The site on Preprotein translocase G from Aeromonas posed a mixed chemical problem. Its helices displayed leucines and valines beside a glutamate, glutamines and a histidine, so an antibody Fv had to cover a greasy surface without stranding polar groups away from water.

Target sequence: MTITEQCIALAHHFRLGLHVESALLLPSVVEQALQALPPEQHRDAVTIVSALLACQERHDWLGLADWLAVEFATLLATLNNCSE

Starting Fv: VH: EVQLLESGGGLVQPGGSLRLSCAASGFTFSSYAMSWVRQAPGKGLEWVSSISDDGSYTYYADSVKGRFTISRDNSKNTLYLQMNSLRAEDTAVYYCARDSSNDYGYDYAMDVWGQGTTVTVSS VL: QAVLTQPASLSASPGASASLTCTLRSGYHVWVLTIYWYQQKPGSPPQYLLRYNVLNPKQQGSGVPSRFSGSKDASANAGILLISGLQSEDEADYYCMIIDNSTAVFGGGTKLTVL

Modelled complex:
């Protein structure tokens, strides 16, 4: 499973209400995704990670899922098209 | 006790070849990514190459790309580095390192290191 | 320009604190990176100390004392290794490392002298 697919799958688990298990996986999935990014995408990644952490702090699990499945997955998809 | 033991270093002429080995024990070798890191005399650490736990992904520093090949044999708990077209600037101590997988699957942390094997490329 | 820049040397007294910096090249953003730290004593292989990122800051290596800690200085775009209560055995070379586009990059290292 690609890191993009892992982000989408994790978002699905948050939407199903599996918050404890999903929150335990969130740091490793996000860190793995971040380690794949070139420096040109770091500013966009700051915005996304900041939003993920804010959602987590306020227990906005559906908002967190949207950031994972839409914003982070879209950023990672650019890697498949532009970077090697 | 987790151990990594490198071997296969030695003196070789420019253009020559060597194959380094790293014997692993005390952990489930097939569950960990592995790396080679080198250190030239009096210099700092330089990452050389990494390989995923099942061997399906390999990565190389630009300085060795096309000349070095990383591989592993999970049935023998052994990591390899095939070094071809050696140059004087490849002279270094070569360490193998285990990439850590803490709690939730982090890779490439190099949490256990071997003692190193010395490669000298000289005429 | 090097991706990671570390000062070549740093001196501090026993019992004091040392703050070792690892500065990223312009264009990198330290806040989204994991910074790995390694210690190397003369004649020995490197040893993993700790890693630090915003998501999971509690990743100390096995047997590494709690007086070693990691942090970041976003305004300086740098990772920081803090060593408090310095002891003579802390005299060593210290390297930072990041994963950059799925490949590892080390800093040049800092020689810490405890006087």
């Amino acid at each position: 499973m690609t890191i993009t697919e892992q982000c989408i799958a994790l978002a699905h688990h948050f939407r199903l209400g599996l918050h404890v298990e999903s929150a335990l996986l969130l740091p490793s999935v996000v860190e793995q995704a971040l380690q794949a990014l070139p420096p040109e995408q770091h500013r966009d990644a700051v915005t996304i990670v900041s939003a993920l952490l804010a959602c987590q702090e306020r227990h906005d699990w559906l908002g967190l899922a949207d950031w994972l499945a839409v914003e982070f997955a879209t950023l990672l998809a650019t890697l498949n098209n532009c970077s090697e | 006790e987790v151990q990594l033991l490198e071997s296969g270093g030695g003196l070789v002429q420019p253009g020559g070849s060597l194959r380094l080995s790293c014997a692993a024990s005390g952990f489930t070798f097939s569950s960990y990514a592995m790396s080679w890191v080198r250190q030239a005399p009096g210099k700092g650490l330089e990452w050389v190459s990494s390989i995923s736990d099942d061997g399906s992904y390999t990565y190389y520093a630009d300085s060795v790309k096309g000349r070095f090949t990383i591989s592993r044999d999970n049935s023998k708990n052994t990591l390899y580095l095939q070094m071809n077209s050696l140059r004087a600037e490849d002279t270094a101590v070569y360490y193998c390192a285990r990439d850590s997988s803490n709690d939730y699957g982090y890779d490439y942390a190099m949490d256990v290191w071997g003692q190193g094997t010395t490669v000298t490329v000289s005429s | 320009q090097a991706v990671l820049t570390q000062p070549a040397s740093l001196s501090a007294s026993p019992g004091a604190s040392a703050s070792l910096t690892c500065t990223l090249r312009s264009g990198y953003h330290v806040w989204v990176l994991t910074i790995y730290w390694y210690q190397q004593k003369p004649g020995s292989p490197p040893q993993y100390l700790l890693r630090y990122n915003v998501l999971n800051p509690k990743q100390q290596g096995s047997g590494v004392p709690s007086r070693f800690s990691g942090s970041k200085d976003a305004s300086a775009n740098a990772g920081i290794l803090l060593i408090s209560g310095l002891q003579s055995e802390d005299e060593a070379d210290y390297y930072c490392m990041i994963i950059d586009n799925s490949t590892a990059v080390f800093g040049g290292g800092t020689k810490l002298t405890v006087l």

All structures and binding effects here came from computation, not measurement. Numbering is sequential along each chain, and residues without a VH or VL label belong to the target.

At the start, VL CDR-L1 lay against Pro39, His42 and the hydrophobic patch around Val46. VL Thr34, VL Arg51 and VL Asn53 made polar contacts with Glu31, while VL Tyr36 and CDR-L3 met Gln35.

## Variant 1: VH 107 and VL 56

Swapping VH Asp107 to Asn and VL Asn56 to Thr raised predicted affinity. VH 107 went from grazing Gln32 to grazing Glu31, and VL 56 gave up a faint contact with Pro27. Removing a negative charge near Glu31 may have helped, but such marginal contacts did not establish a cause. This variant became the baseline.

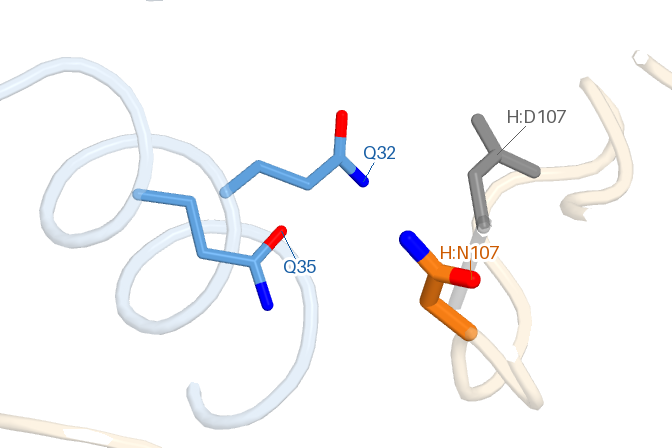
VH Asp107 to Asn is shown near target Gln32 and Gln35, with the old side chain gray, the new one orange and target residues blue. Only one of the repeated predictions is pictured each time, with dashes for its possible hydrogen bonds; only those that persist from model to model count as bonds in the text.

## Variant 2: VL 28, 55 and 56

The variant with VL Tyr28 to Phe, VL Leu55 to Phe and VL Thr56 to Ser was predicted to perform far worse than the baseline. VL Tyr28 had rested against Pro39 and His42, and VL Leu55 among Pro27, Val30 and Leu53. No reliable binding arrangement emerged. A ring may have crowded the leucine's niche, though the swaps were not separated.

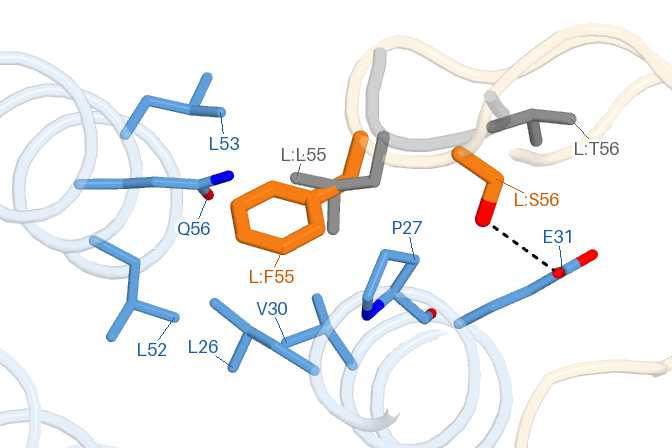
VL Leu55 to Phe and VL Thr56 to Ser are shown with target residues including Pro27, Val30, Glu31 and Leu53.

## Variant 3: VL 28, 33 and 55

With VL Tyr28 to Val, VL Leu33 to Arg and VL Leu55 to Val, predicted binding went down sharply. The complex could not be placed with confidence. Both valines shortened side chains that had reached the target, and arginine put a charge where leucine had leaned on His42. Any of these could have contributed.

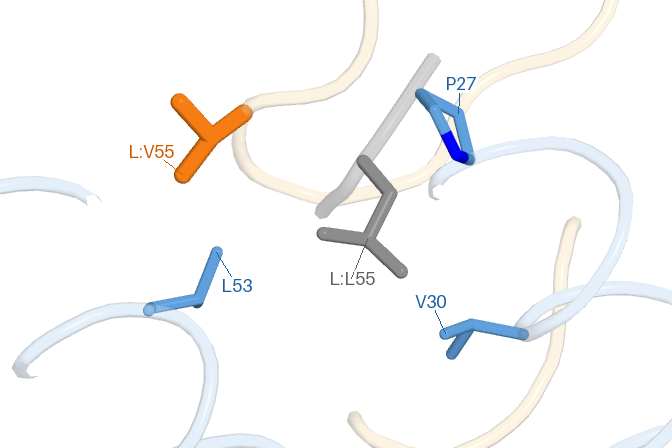
VL Leu55 to Val is overlaid on the earlier pose, beside target Pro27, Val30 and Leu53.

## Variant 4: VL 29

After VL His29 to Asp, the modelled interaction lost much of its strength. The histidine had lain against His42 and shared a backbone hydrogen bond with it, whereas the aspartate variant had no dependable pose. A carboxylate was probably costly to bury at the edge of the hydrophobic patch.

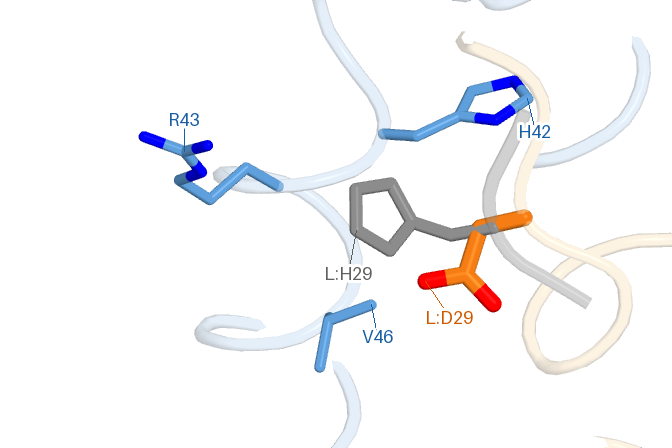
VL His29 to Asp is shown with target His42, Arg43 and Val46.

## Variant 5: VL 53

Introduced into the baseline, VL Asn53 to Gly produced a large gain in predicted binding. The asparagine's hydrogen bond to Glu31 disappeared, leaving only a glancing contact, and VL Tyr36 also lost a bond to that glutamate. In exchange, VL Val54 settled against Leu34, and VL Thr56 both touched and hydrogen-bonded to Glu31. Glycine's small size or backbone freedom probably let CDR-L2 seat better. The swap was carried forward.

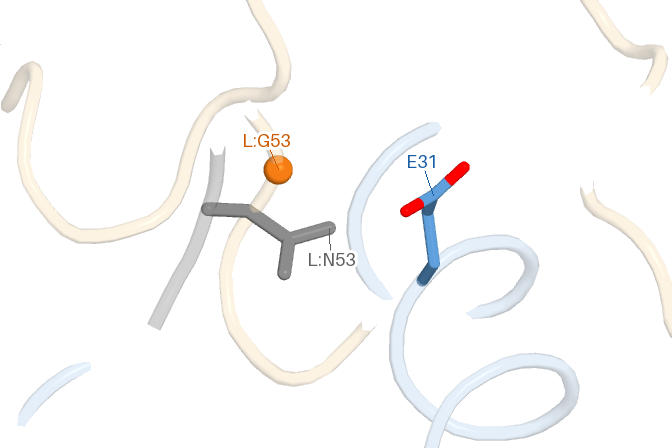
VL Asn53 to Gly is shown beside target Glu31.

## Variant 6: VL 32, 99 and 102

VL Val32 to Pro, VL Ile99 to Arg and VL Ser102 to Asn sent predicted affinity far down. The valine had nestled among Leu34, His42, Ala45 and Val46, and both CDR-L3 residues had engaged Gln35. Proline may have distorted CDR-L1, or arginine may have fitted poorly, but the resulting structure was too uncertain to say.

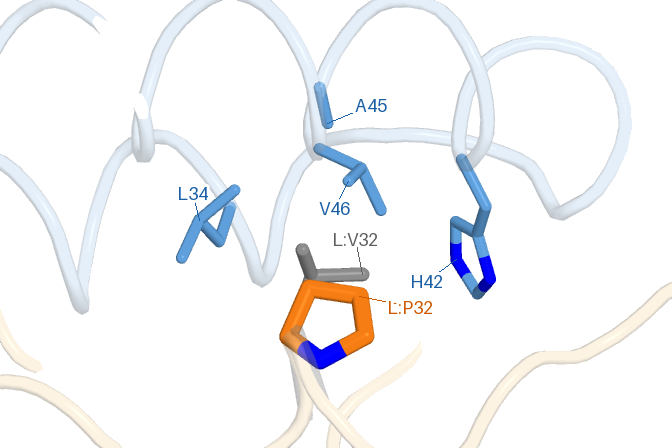
VL Val32 to Pro is overlaid on the earlier pose, among target Leu34, His42, Ala45 and Val46.

## Variant 7: VH 108, VL 51 and VL 100

The variant combining VH Tyr108 to Val, VL Arg51 to Ser and VL Asp100 to Tyr performed worse than the baseline in prediction. The framework arginine's salt bridge to Glu31 vanished, and VL Tyr28 slipped off His42. VL Tyr100 lay against Pro39, which the aspartate had only brushed, and VL Leu55 and VL Thr56 gained backbone hydrogen bonds to Glu31. VH 108 had no lasting contact either way. The lost salt bridge plausibly outweighed the additions.

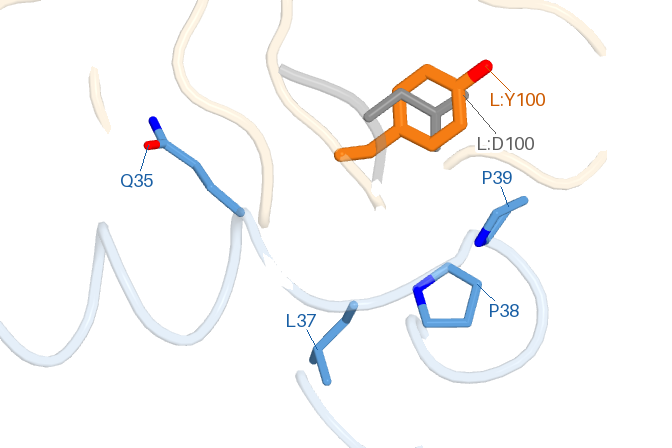
VL Asp100 to Tyr is shown with target Gln35, Leu37, Pro38 and Pro39.

## Variant 8: VL 33 and 34

With VL Leu33 to Ile and VL Thr34 to His, computed binding fell steeply. The leucine had contacted His42, and the threonine had sat against Glu31 and hydrogen-bonded to it. No trustworthy pose remained. Histidine may have been too bulky there, although the isoleucine could also have mattered.

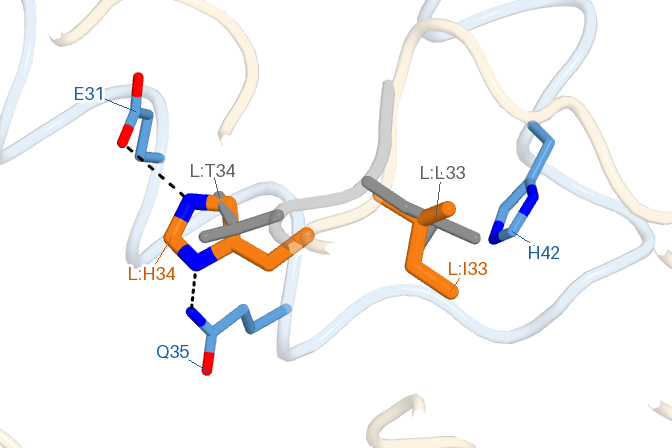
VL Thr34 to His and VL Leu33 to Ile are shown with target Glu31, Gln35 and His42.

## Variant 9: VL 54

The interaction made by the VL Val54 to Arg variant was predicted to be far weaker than the baseline's. Valine had rested on Leu34, and with arginine the model found no convincing fit. A long, charged side chain likely suited this hydrophobic surface poorly.

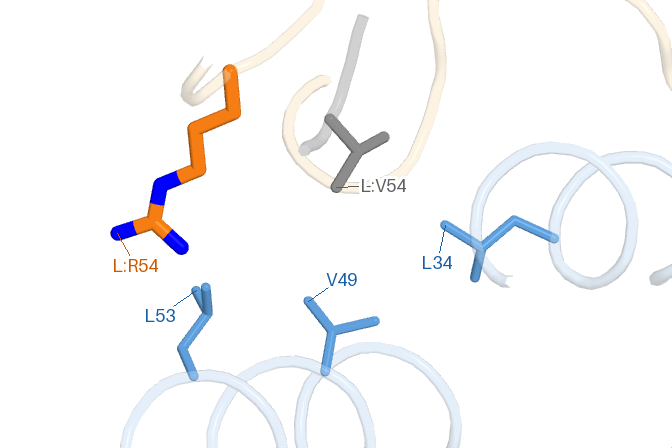
VL Val54 to Arg is overlaid on the earlier pose, near target Leu34, Val49 and Leu53.

## Variant 10: VH 104 and VL 54

Introduced together, VH Tyr104 to Lys and VL Val54 to Leu produced a loss in predicted binding. The CDR-H3 tyrosine had lain against Leu25, whereas lysine only skimmed Ser28. VL 54 kept a hydrophobic contact but moved from Leu34 to Val49. The added charge may have been unfavorable, but neither swap was isolated.

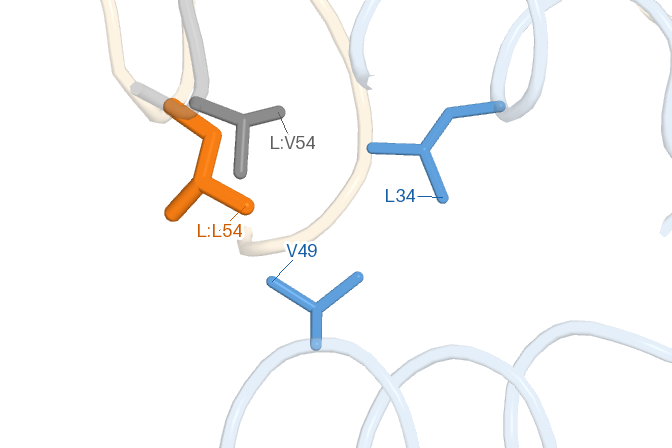
VL Val54 to Leu is shown with target Leu34 and Val49.

## Variant 11: VL 32, 56 and 102

VL Val32 to Leu, VL Thr56 to Phe and VL Ser102 to Asn lowered predicted affinity greatly. Leucine kept the valine's contacts and added Val49. Phenylalanine spread across Pro27, Ser28 and Glu31 but forfeited the threonine's hydrogen bond. VL 102 retained its backbone bond to Gln35, yet neighboring VL Asn101 lost its backbone bond to Leu37 and its contact with Pro38. Broader nonpolar coverage apparently failed to repay those losses.

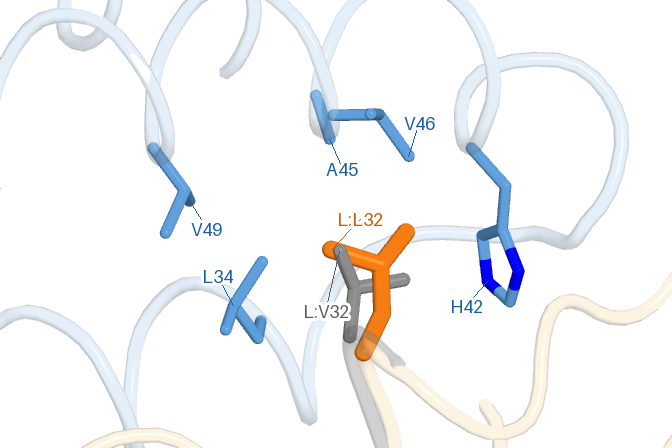
VL Val32 to Leu is shown among target Leu34, His42, Ala45, Val46 and Val49.

## Variant 12: VL 28

Against the target, the VL Tyr28 to Asp variant was predicted to perform far worse than the baseline. Aspartate still touched Pro39 and His42 and even added a hydrogen bond to His42, while VL His29 stopped packing against that residue. The contacts alone hardly explained so large a drop. Trading a broad ring for a charge that needed water was a likely cost.

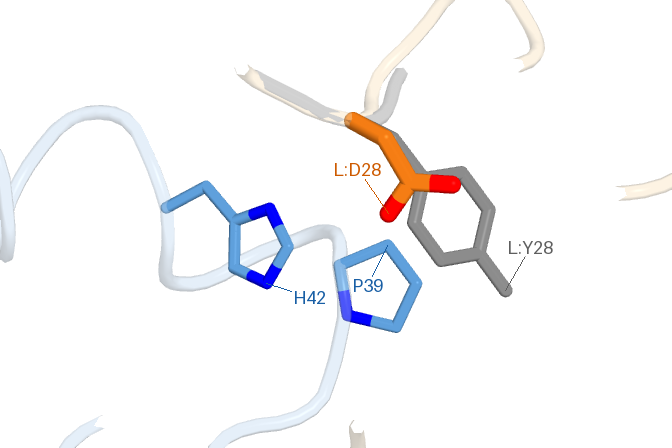
VL Tyr28 to Asp is shown with target Pro39 and His42.

## Variant 13: VH 104 and VL 34

With VH Tyr104 to Glu and VL Thr34 to Pro, expected binding dropped a long way. VH 104 exchanged its Leu25 contact for a backbone hydrogen bond to Ser28. Proline touched Glu31 and Gln35 but could not supply the threonine's hydrogen bond. New backbone bonds from VL Leu55 and VL Thr56 to Glu31 did not compensate. The missing hydroxyl, backbone strain or added charge could each have been responsible.

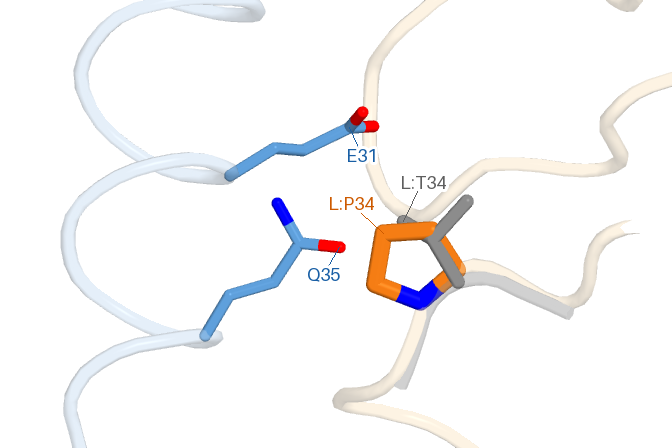
VL Thr34 to Pro is shown with target Glu31 and Gln35.

## Variant 14: VH 104

With VH Tyr104 to Asn, the modelled interaction kept about the strength of the baseline. The Leu25 contact disappeared and nothing stable replaced it, suggesting that the ring contributed little. The losses in variants 10 and 13 therefore more likely came from the charges or the accompanying swaps. The baseline kept its tyrosine.

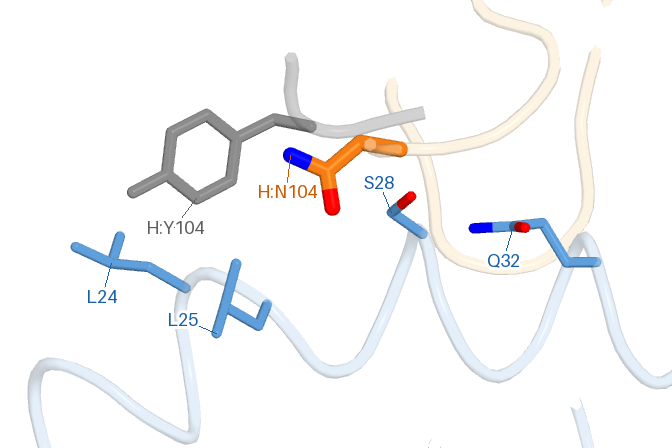
VH Tyr104 to Asn is shown with target Leu24, Leu25, Ser28 and Gln32.

## Variant 15: VL 29, 32 and 54

Introduced into the baseline, VL His29 to Ile, VL Val32 to Ile and VL Val54 to Leu produced a gain in predicted binding. VL Ile29 preserved the backbone hydrogen bond to His42 and the contacts with His42 and Val46, and also reached Arg43. VL Ile32 held Leu34, His42 and Val46 but released Ala45, while VL Leu54 left Leu34 and only grazed Val49. A better hydrophobic fit along CDR-L1 was plausible, though no single swap could be credited. All three were kept.

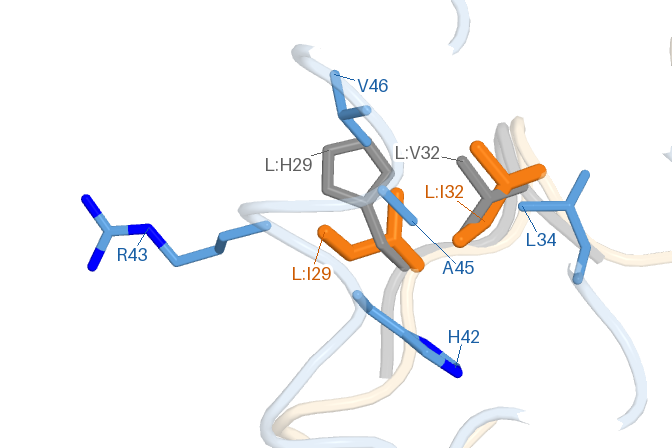
VL Val32 to Ile and VL His29 to Ile are shown with target Leu34, His42, Arg43, Ala45 and Val46.

## What the predictions favored

Variant 15, which also carried the swaps from variants 1 and 5, was the best overall. It had a confidently modelled interface and was predicted to bind far better than the start.

Final Fv: VH: EVQLLESGGGLVQPGGSLRLSCAASGFTFSSYAMSWVRQAPGKGLEWVSSISDDGSYTYYADSVKGRFTISRDNSKNTLYLQMNSLRAEDTAVYYCARDSSNDYGYNYAMDVWGQGTTVTVSS VL: QAVLTQPASLSASPGASASLTCTLRSGYIVWILTIYWYQQKPGSPPQYLLRYGLLTPKQQGSGVPSRFSGSKDASANAGILLISGLQSEDEADYYCMIIDNSTAVFGGGTKLTVL

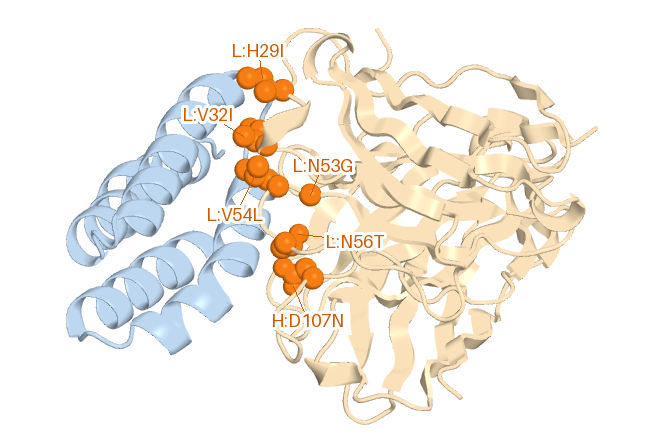
The final complex is shown with the target pale blue, the binder pale orange and side chains differing from the start as orange spheres.

VL carried most of the interface. Along the target surface from Pro39 to Leu53, the predictions favored aromatic side chains at VL 28 and 31 and aliphatic ones at VL 29, 32, 33 and 55, although VL Trp31 was never varied. Around Glu31, they favored the VL Arg51 salt bridge, small hydrogen-bonding threonines at VL 34 and 56, and glycine at VL 53. VL Tyr36 and the backbone of VL 101 and 102 held Gln35.

The predictions argued most directly against charge at hydrophobic contacts: aspartate at VL 28 or 29, and arginine at VL 54. Proline at VL 32 or 34 and rings at VL 34, 55 or 56 also looked worth avoiding, though these appeared only alongside other swaps.